Designing a nanobody against acyl carrier protein

The surface this nanobody covers on acyl carrier protein has two characters. One side is a helix with exposed leucines and valines, and beside it lies a short acidic stretch of two aspartates and a glutamate.

Target sequence: MNDSNLLAEITSIVRQAGRIPNQLVVTAESRMVEDLNIDSLDLVNVVLKVQDHFDVVIDDEDMPNLRRVSDLAAFVAERRGSAAA

Starting nanobody: QVQLQESGGGLVQPGGSLRLSCAASGLPITKFNVGWFRQAPGKEREFVAMIRGLSGRTDYADSVKGRFTISRDNGKNTVYLQMDSLKPEDTAVYYCAAVLALHFKDPDESSFDSWGQGTQVTVSS

Computed backbone of the complex, before any changes:
Amino acid sequence: MNDSNLLAEITSIVRQAGRIPNQLVVTAESRMVEDLNIDSLDLVNVVLKVQDHFDVVIDDEDMPNLRRVSDLAAFVAERRGSAAA
Amino acid sequence: QVQLQESGGGLVQPGGSLRLSCAASGLPITKFNVGWFRQAPGKEREFVAMIRGLSGRTDYADSVKGRFTISRDNGKNTVYLQMDSLKPEDTAVYYCAAVLALHFKDPDESSFDSWGQGTQVTVSS
């Protein structure tokens, strides 16, 4: 429902904007740079797409904590959930 | 790499205002952290202001806070530096600089790898 749908959406964005080959498996634990070989320009595109799709802001200072696909999903979940709390 | 061209420099009286433009070509400016630097004769190039490509967050040198405003127009692929309350010590060549977003570093000249040719600002010396 909530987190699993979000993770699936994030994974889809990472695959498409990161230009991930079809044969490469992407999991929640995949490291975007080290495991998926996303280069710097593609990583910017991934982040831009995530920002646009979920209406969230990601700053350069956030990036050291956003190594894995699951980190991106958790970041988005926190920003969408924290607006009311 | 992105190519940068500054414009809008000139001669202005103390207390006056001037707006510099940094037009980018080759790549969208939103993919870059873009900054302004300046260099007075005989001095080292110093940081003035920066706007982050992803967040739009801005940073300023202490010497210009409250007087200068950095902004951007993504549709024109251009970054602006609005300079108000100008002083003779603001006289310098102003440079626009860029680095790919997500490569955050301290806002010094070594952090940027794309540079314009510069535009002269002279405050009635």

Residues are numbered sequentially along each chain, without an antibody numbering scheme. Every structure and binding effect described here is computed, and none has been measured.

In the starting model, the binder's Lys31, Leu54, Leu100 and Leu102 lie against the target helix around Val44. The binder's Asn33, Arg52, Ser55 and Arg57 make polar contacts with the target's Asp59, Asp60 and Glu61. Each design applies one or two replacements to the incumbent, the best design so far, and is compared with it.

Do R52K and L102Y help or harm binding?

Result: They harm predicted binding badly. In the incumbent, Arg52 in CDR2 forms a salt bridge with target Glu61. Binder Leu102 in CDR3 rests on the target's Leu43, Val44 and Met63, and its backbone hydrogen-bonds to Asp60. The variant has no reliable placement. Tyrosine may be too bulky or lysine too short, but the two effects cannot be separated.

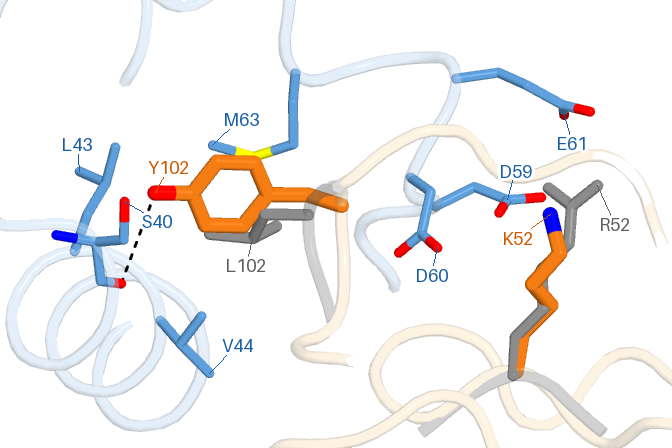
L102Y and R52K near target Leu43, Val44, Glu61 and Met63, with old side chains in gray, new ones in orange and target residues in blue. In every panel, a dashed line is a polar contact in that particular model; a bond that most other predictions lack is treated as absent in the text.

Could A101V and L102F boost affinity for the target?

Result: No, predicted binding drops sharply. Binder Ala101 only grazes the target's Val44 and Asp60, while its neighbor Leu102 already sits against the hydrophobic patch. Enlarging both may crowd the loop, although the model is too uncertain to show where the new side chains go.

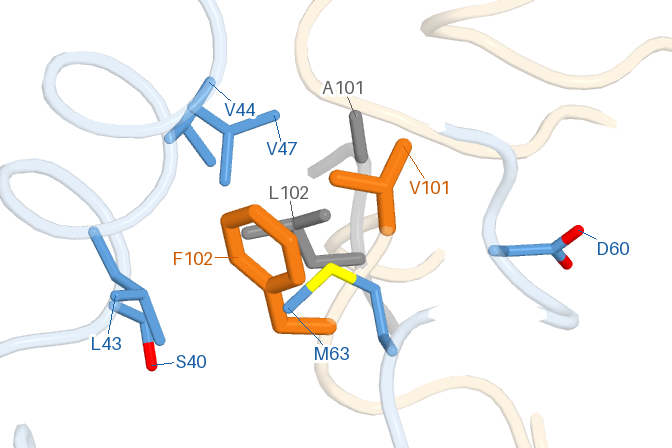
A101V and L102F beside target Leu43, Val44, Asp60 and Met63.

Does L54E make the nanobody bind better?

Result: No, it is predicted to bind far worse. Leu54 in the binder's CDR2 lies on the target's Val47 and Leu48, and with glutamate there no convincing complex emerges. A charge is probably costly against these nonpolar side chains, especially a negative one so near the acidic stretch.

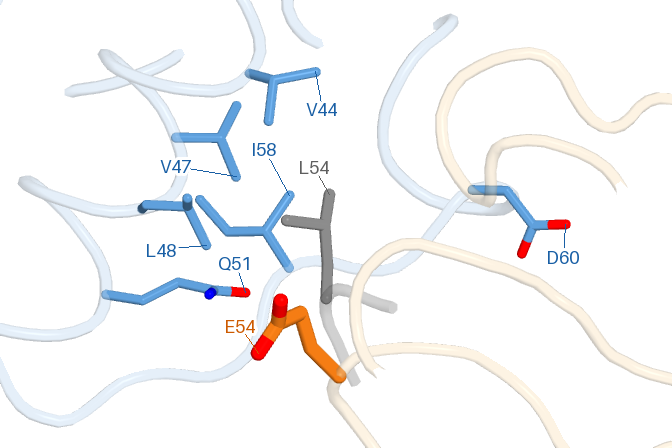
L54E beside target Val47, Leu48 and Gln51.

Is binding helped or harmed by N33Y with L102M?

Result: Harmed, and severely, in the prediction. The pair replaces the CDR1 asparagine that hydrogen-bonds to target Asp60 and the leucine that covers target Leu43, Val44 and Met63. Tyrosine may be too long to reproduce that bond, but with two changes and no dependable structure, the cause stays open.

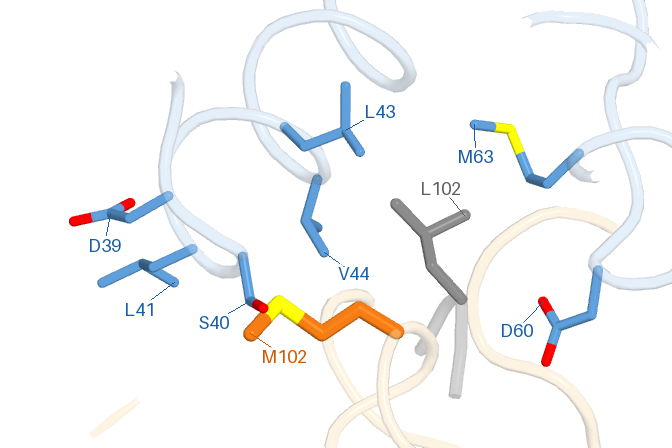
L102M laid onto the incumbent's pose, near target Leu43, Val44 and Met63.

Could R52D and R57I strengthen binding?

Result: No, they are expected to weaken it greatly. Both binder arginines form salt bridges with target Glu61, and Arg57 also pairs with target Asp59. The variant cannot be placed with confidence. Removing two positive charges and adding a negative one plausibly turns attraction into repulsion.

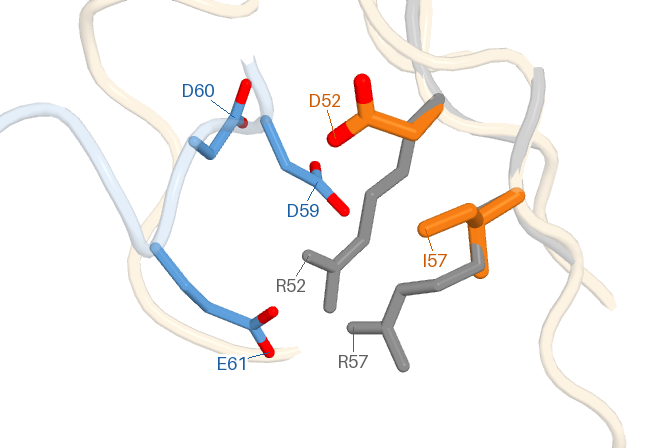
R52D and R57I laid onto the incumbent's pose, facing target Asp59, Asp60 and Glu61.

Does S55G improve the nanobody's hold on the target?

Result: No, modelled binding is much worse. Binder Ser55 touches and hydrogen-bonds to target Asp59, whereas the glycine variant has no trustworthy bound position. Glycine lacks the hydroxyl and makes a loop more flexible, and either effect could be responsible.

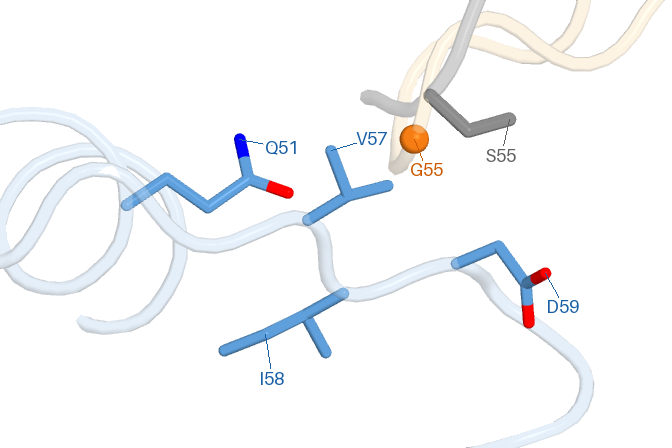
S55G near target Val57, Ile58 and Asp59.

Do L54Q and A101R help binding or harm it?

Result: They do major harm to predicted binding. Glutamine puts a polar group where binder Leu54 meets target Val47 and Leu48, and arginine adds a long, charged chain where alanine only brushes target Val44 and Asp60. The new contacts are uncertain. The outcome agrees with L54E, though arginine could contribute too.

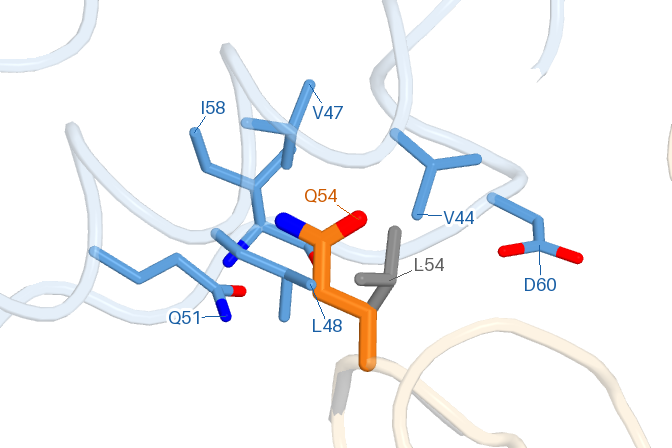
L54Q laid onto the incumbent's pose, near target Val47, Leu48 and Gln51.

Could L100F raise affinity?

Result: No, computed binding falls steeply. Binder Leu100 fits against the target's Ser40, Leu41 and Val44, and the phenylalanine version finds no clear way to dock. Both residues are hydrophobic, so the trouble is probably the size or shape of the ring. The starting nanobody is still the incumbent.

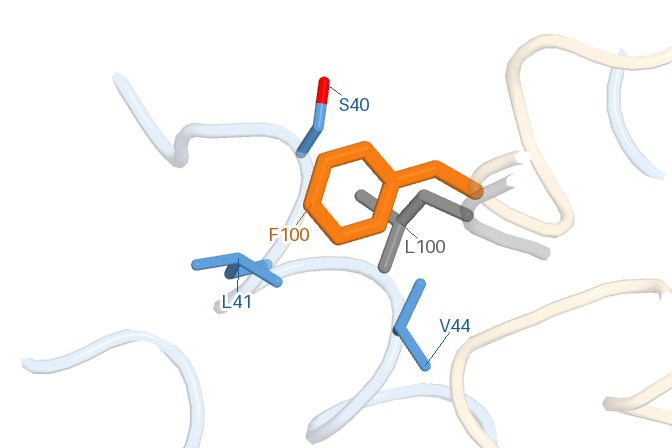
L100F beside target Ser40, Leu41 and Val44.

Does the nanobody bind better with L102G?

Result: Yes, predicted binding goes up, and this design becomes the incumbent. Glycine gives up leucine's contacts with target Leu43, Val44 and Met63 but keeps the backbone hydrogen bond to Asp60. Meanwhile, binder Leu54 reaches target Met63, binder Ala101 settles on target Val44, and binder His103 gains a backbone hydrogen bond to target Asp60. Binder Lys31 loses its hydrogen bond to target Asn45. Removing a side chain seems to let its neighbors fit more closely, which can be worth more than the contacts it made.

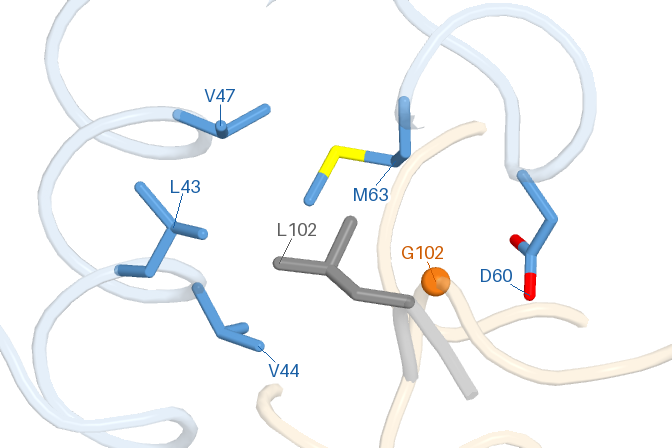
L102G near target Leu43, Val44, Asp60 and Met63.

Do T30N and R57K help or harm?

Result: They help, according to the prediction, and both are carried forward. Binder position 30 scarcely reaches target Leu48 as either threonine or asparagine. Binder Lys57 only skims target Asp59, where arginine made salt bridges with both Asp59 and Glu61. These contacts do not explain the gain, and neither replacement can take the credit alone.

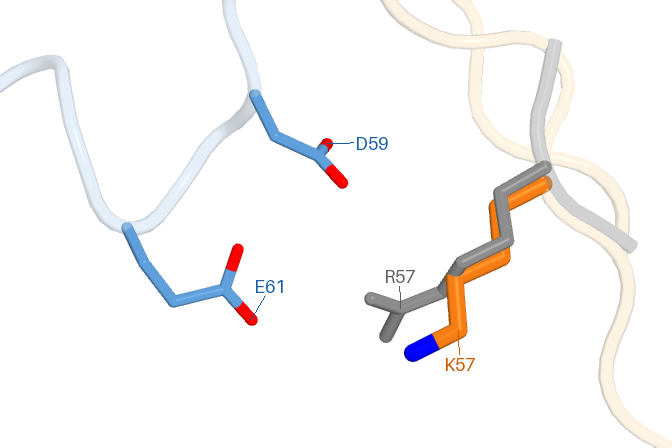
R57K facing target Asp59 and Glu61.

Could H103L boost binding?

Result: No, it is predicted to reduce binding, so histidine stays. Leucine preserves the backbone hydrogen bond to target Asp60, but the binder's Arg52 and Leu54 both lose their close contact with target Asp59. This suggests that a change in CDR3 can shift how CDR2 sits.

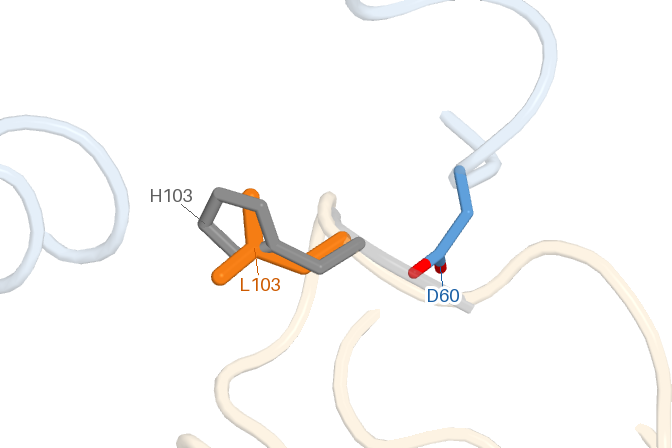
H103L beside target Asp60.

Do L27N and G102T make the nanobody bind better?

Result: No, computed binding is far worse. Binder Asn27 touches target Leu41, as leucine did. Binder Thr102 meets target Val44 and Met63 but loses the backbone bond to Asp60. Target Asp59 also loses its packing with the binder's Arg52 and Leu54, and its salt bridge with that arginine. A side chain at 102 may prop the surfaces apart, though L27N could share the blame.

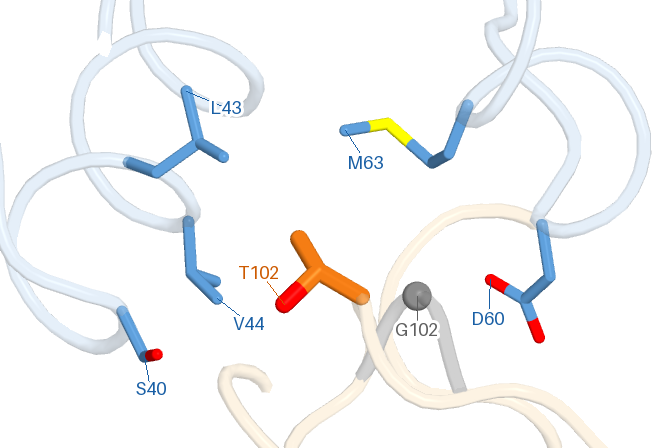
G102T near target Val44, Asp60 and Met63.

Does pairing S55N with G102D help or harm binding?

Result: It harms modelled binding greatly, despite several new contacts. Binder Asn55 keeps a hydrogen bond to target Asp59, touches target Val57 and bonds to the backbone of target Ile58. Binder Lys57 gains a salt bridge with target Asp59. But binder Asp102 trades the backbone bond to target Asp60 for a hydrogen bond to Ser40 and contact with Ser40 and Val44. The binder's Arg52 and Leu54 stop packing against target Asp59, and its Leu100 leaves target Leu41. The new contacts may come at the price of a poorer overall fit.

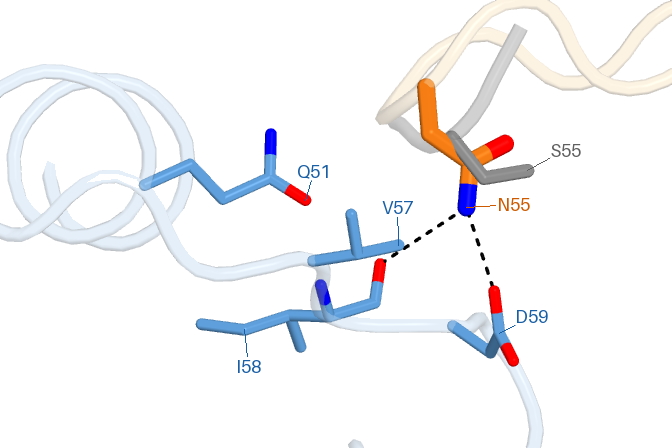
S55N beside target Val57, Ile58 and Asp59.

Could G102L and H103G increase affinity?

Result: No, a large decrease is predicted. Binder Leu102 lies against target Ser40, Leu43 and Val44, while binder Gly103 hardly meets target Asp60 and Met63. Both positions lose their backbone bonds to Asp60. Binder Arg52 moves its salt bridge from target Asp59 to Asp60, and binder Lys57 pairs with Asp59 instead, but the binder's Arg52 and Leu54 no longer nestle against Asp59. The rearranged charges apparently cannot make up for these losses.

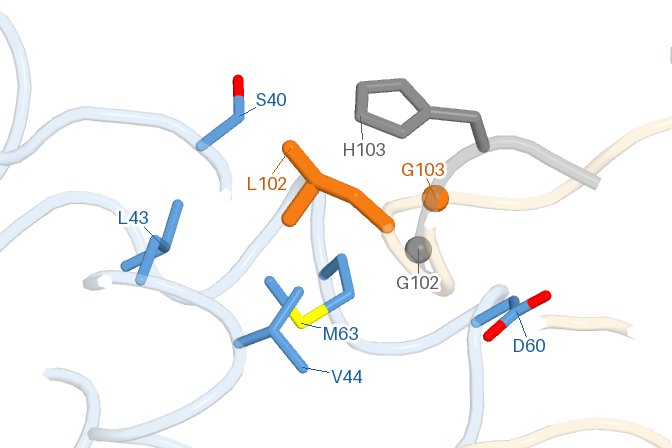
G102L and H103G near target Ser40, Leu43, Val44 and Asp60.

Is binding better with N30T and G102L?

Result: No, it is predicted to be much worse. Both replacements restore starting residues, and binder position 30 remains at the fringe of target Leu48. Binder Leu102 covers target Ser40, Leu43, Val44 and Met63 but lacks glycine's backbone bond to Asp60. Target Asp59 again loses its packing with the binder's Arg52 and Leu54, along with the Arg52 salt bridge. The recurring pattern points toward position 102, although this design does not isolate it.

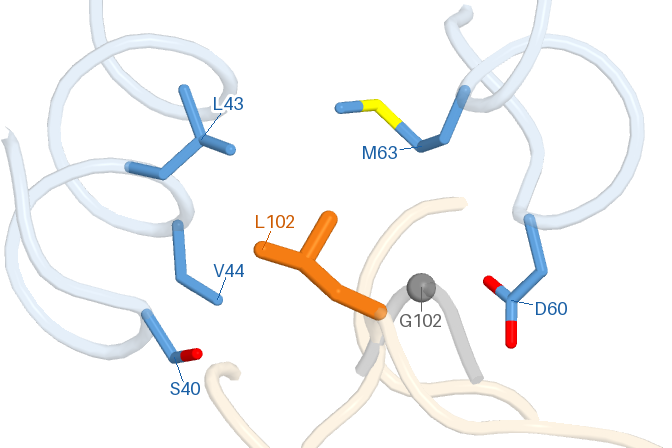
G102L near target Ser40, Leu43, Val44 and Met63.

Does F104K help or harm binding?

Result: Neither, really: predicted binding stays about level, and the incumbent keeps phenylalanine. Binder Phe104 touches target Asp60 and bonds to it through the backbone, whereas lysine lies against target Glu61. Binder Arg52 leaves target Asp59 for a salt bridge with Asp60, and binder Lys31 loses contact with target Leu41. The gains and losses may roughly cancel.

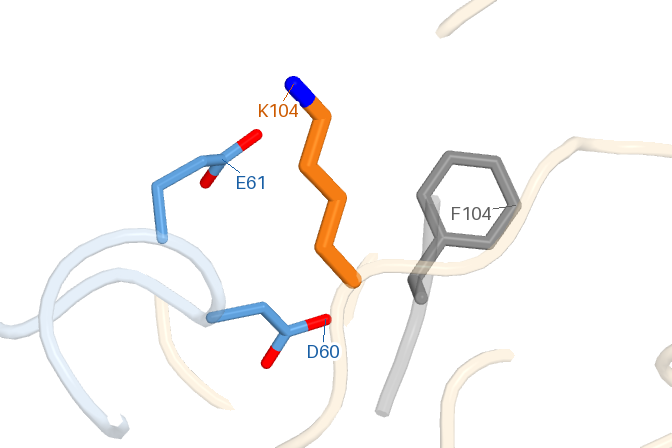
F104K beside target Asp60 and Glu61.

Could R52I and G102P tighten binding?

Result: No, they are expected to weaken it drastically, and the complex can no longer be modelled reliably. Isoleucine cannot reproduce binder Arg52's salt bridges with target Asp59 and Glu61. Proline stiffens the backbone and has no amide hydrogen, just where binder Gly102 hydrogen-bonds to target Asp60. Either change could be enough.

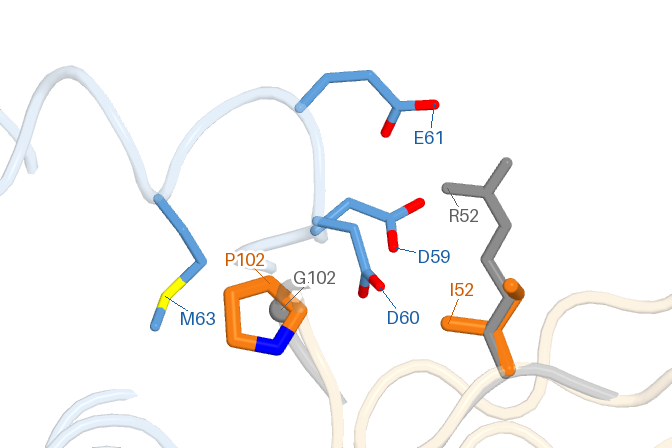
G102P and R52I laid onto the incumbent's pose, near target Asp59, Asp60, Glu61 and Met63.

Does K31Y make the nanobody bind the target better?

Result: Yes, predicted binding rises, and the replacement is kept. In the incumbent, Lys31 in CDR1 touches target Leu41 and Val44. Tyrosine retains both contacts, extends over target Asn45 and Leu48, and hydrogen-bonds to Asn45. A broad ring with a polar tip seems well suited to a mostly hydrophobic helix face that includes an asparagine.

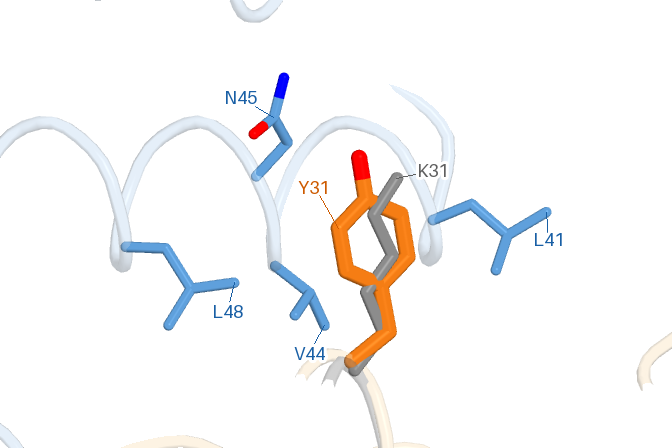
K31Y beside target Leu41, Val44, Asn45 and Leu48.

The best design overall carries T30N, K31Y, R57K and L102G. It is predicted to bind far better than the starting nanobody, and its interface is modelled with confidence.

Final sequence: QVQLQESGGGLVQPGGSLRLSCAASGLPINYFNVGWFRQAPGKEREFVAMIRGLSGKTDYADSVKGRFTISRDNGKNTVYLQMDSLKPEDTAVYYCAAVLAGHFKDPDESSFDSWGQGTQVTVSS

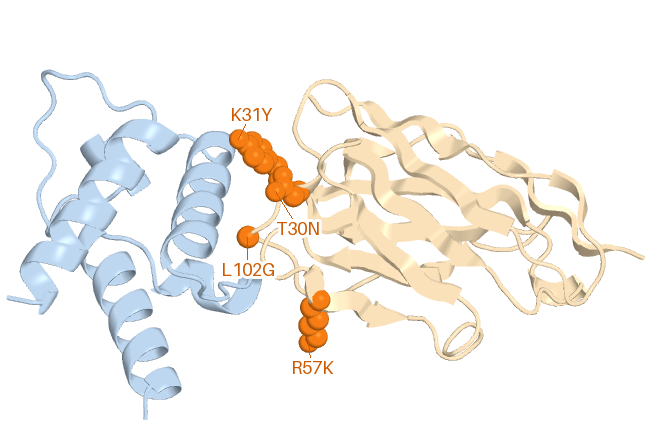
The whole final complex, with the target in pale blue, the binder in pale orange and the side chains that differ from the start as orange spheres.

Along the target's helix, the predictions favor hydrophobic side chains of a suitable shape. On the binder, that means tyrosine at 31, leucine at 54 over target Val47, Leu48 and Met63, and leucine at 100 with a small alanine at 101 against target Val44. They disfavor a negative charge at 54 and a phenylalanine at 100.

At the acidic stretch, they favor binder Arg52 bridging target Asp59 and Glu61, binder Ser55 bonding to target Asp59, and binder Asn33 bonding to target Asp60, although positions 33 and 52 are only ever changed alongside others. Salt bridges from binder position 57 appear dispensable. Histidine does better than leucine at 103, and position 104 tolerates lysine.

Above all, the predictions favor glycine at binder position 102, with the backbone of residues 102 to 104 hydrogen-bonding to target Asp60. Every design that puts a side chain back there, always alongside a second replacement, is predicted to bind far worse. The thing to avoid appears to be extra side-chain contact that keeps this backbone from the target.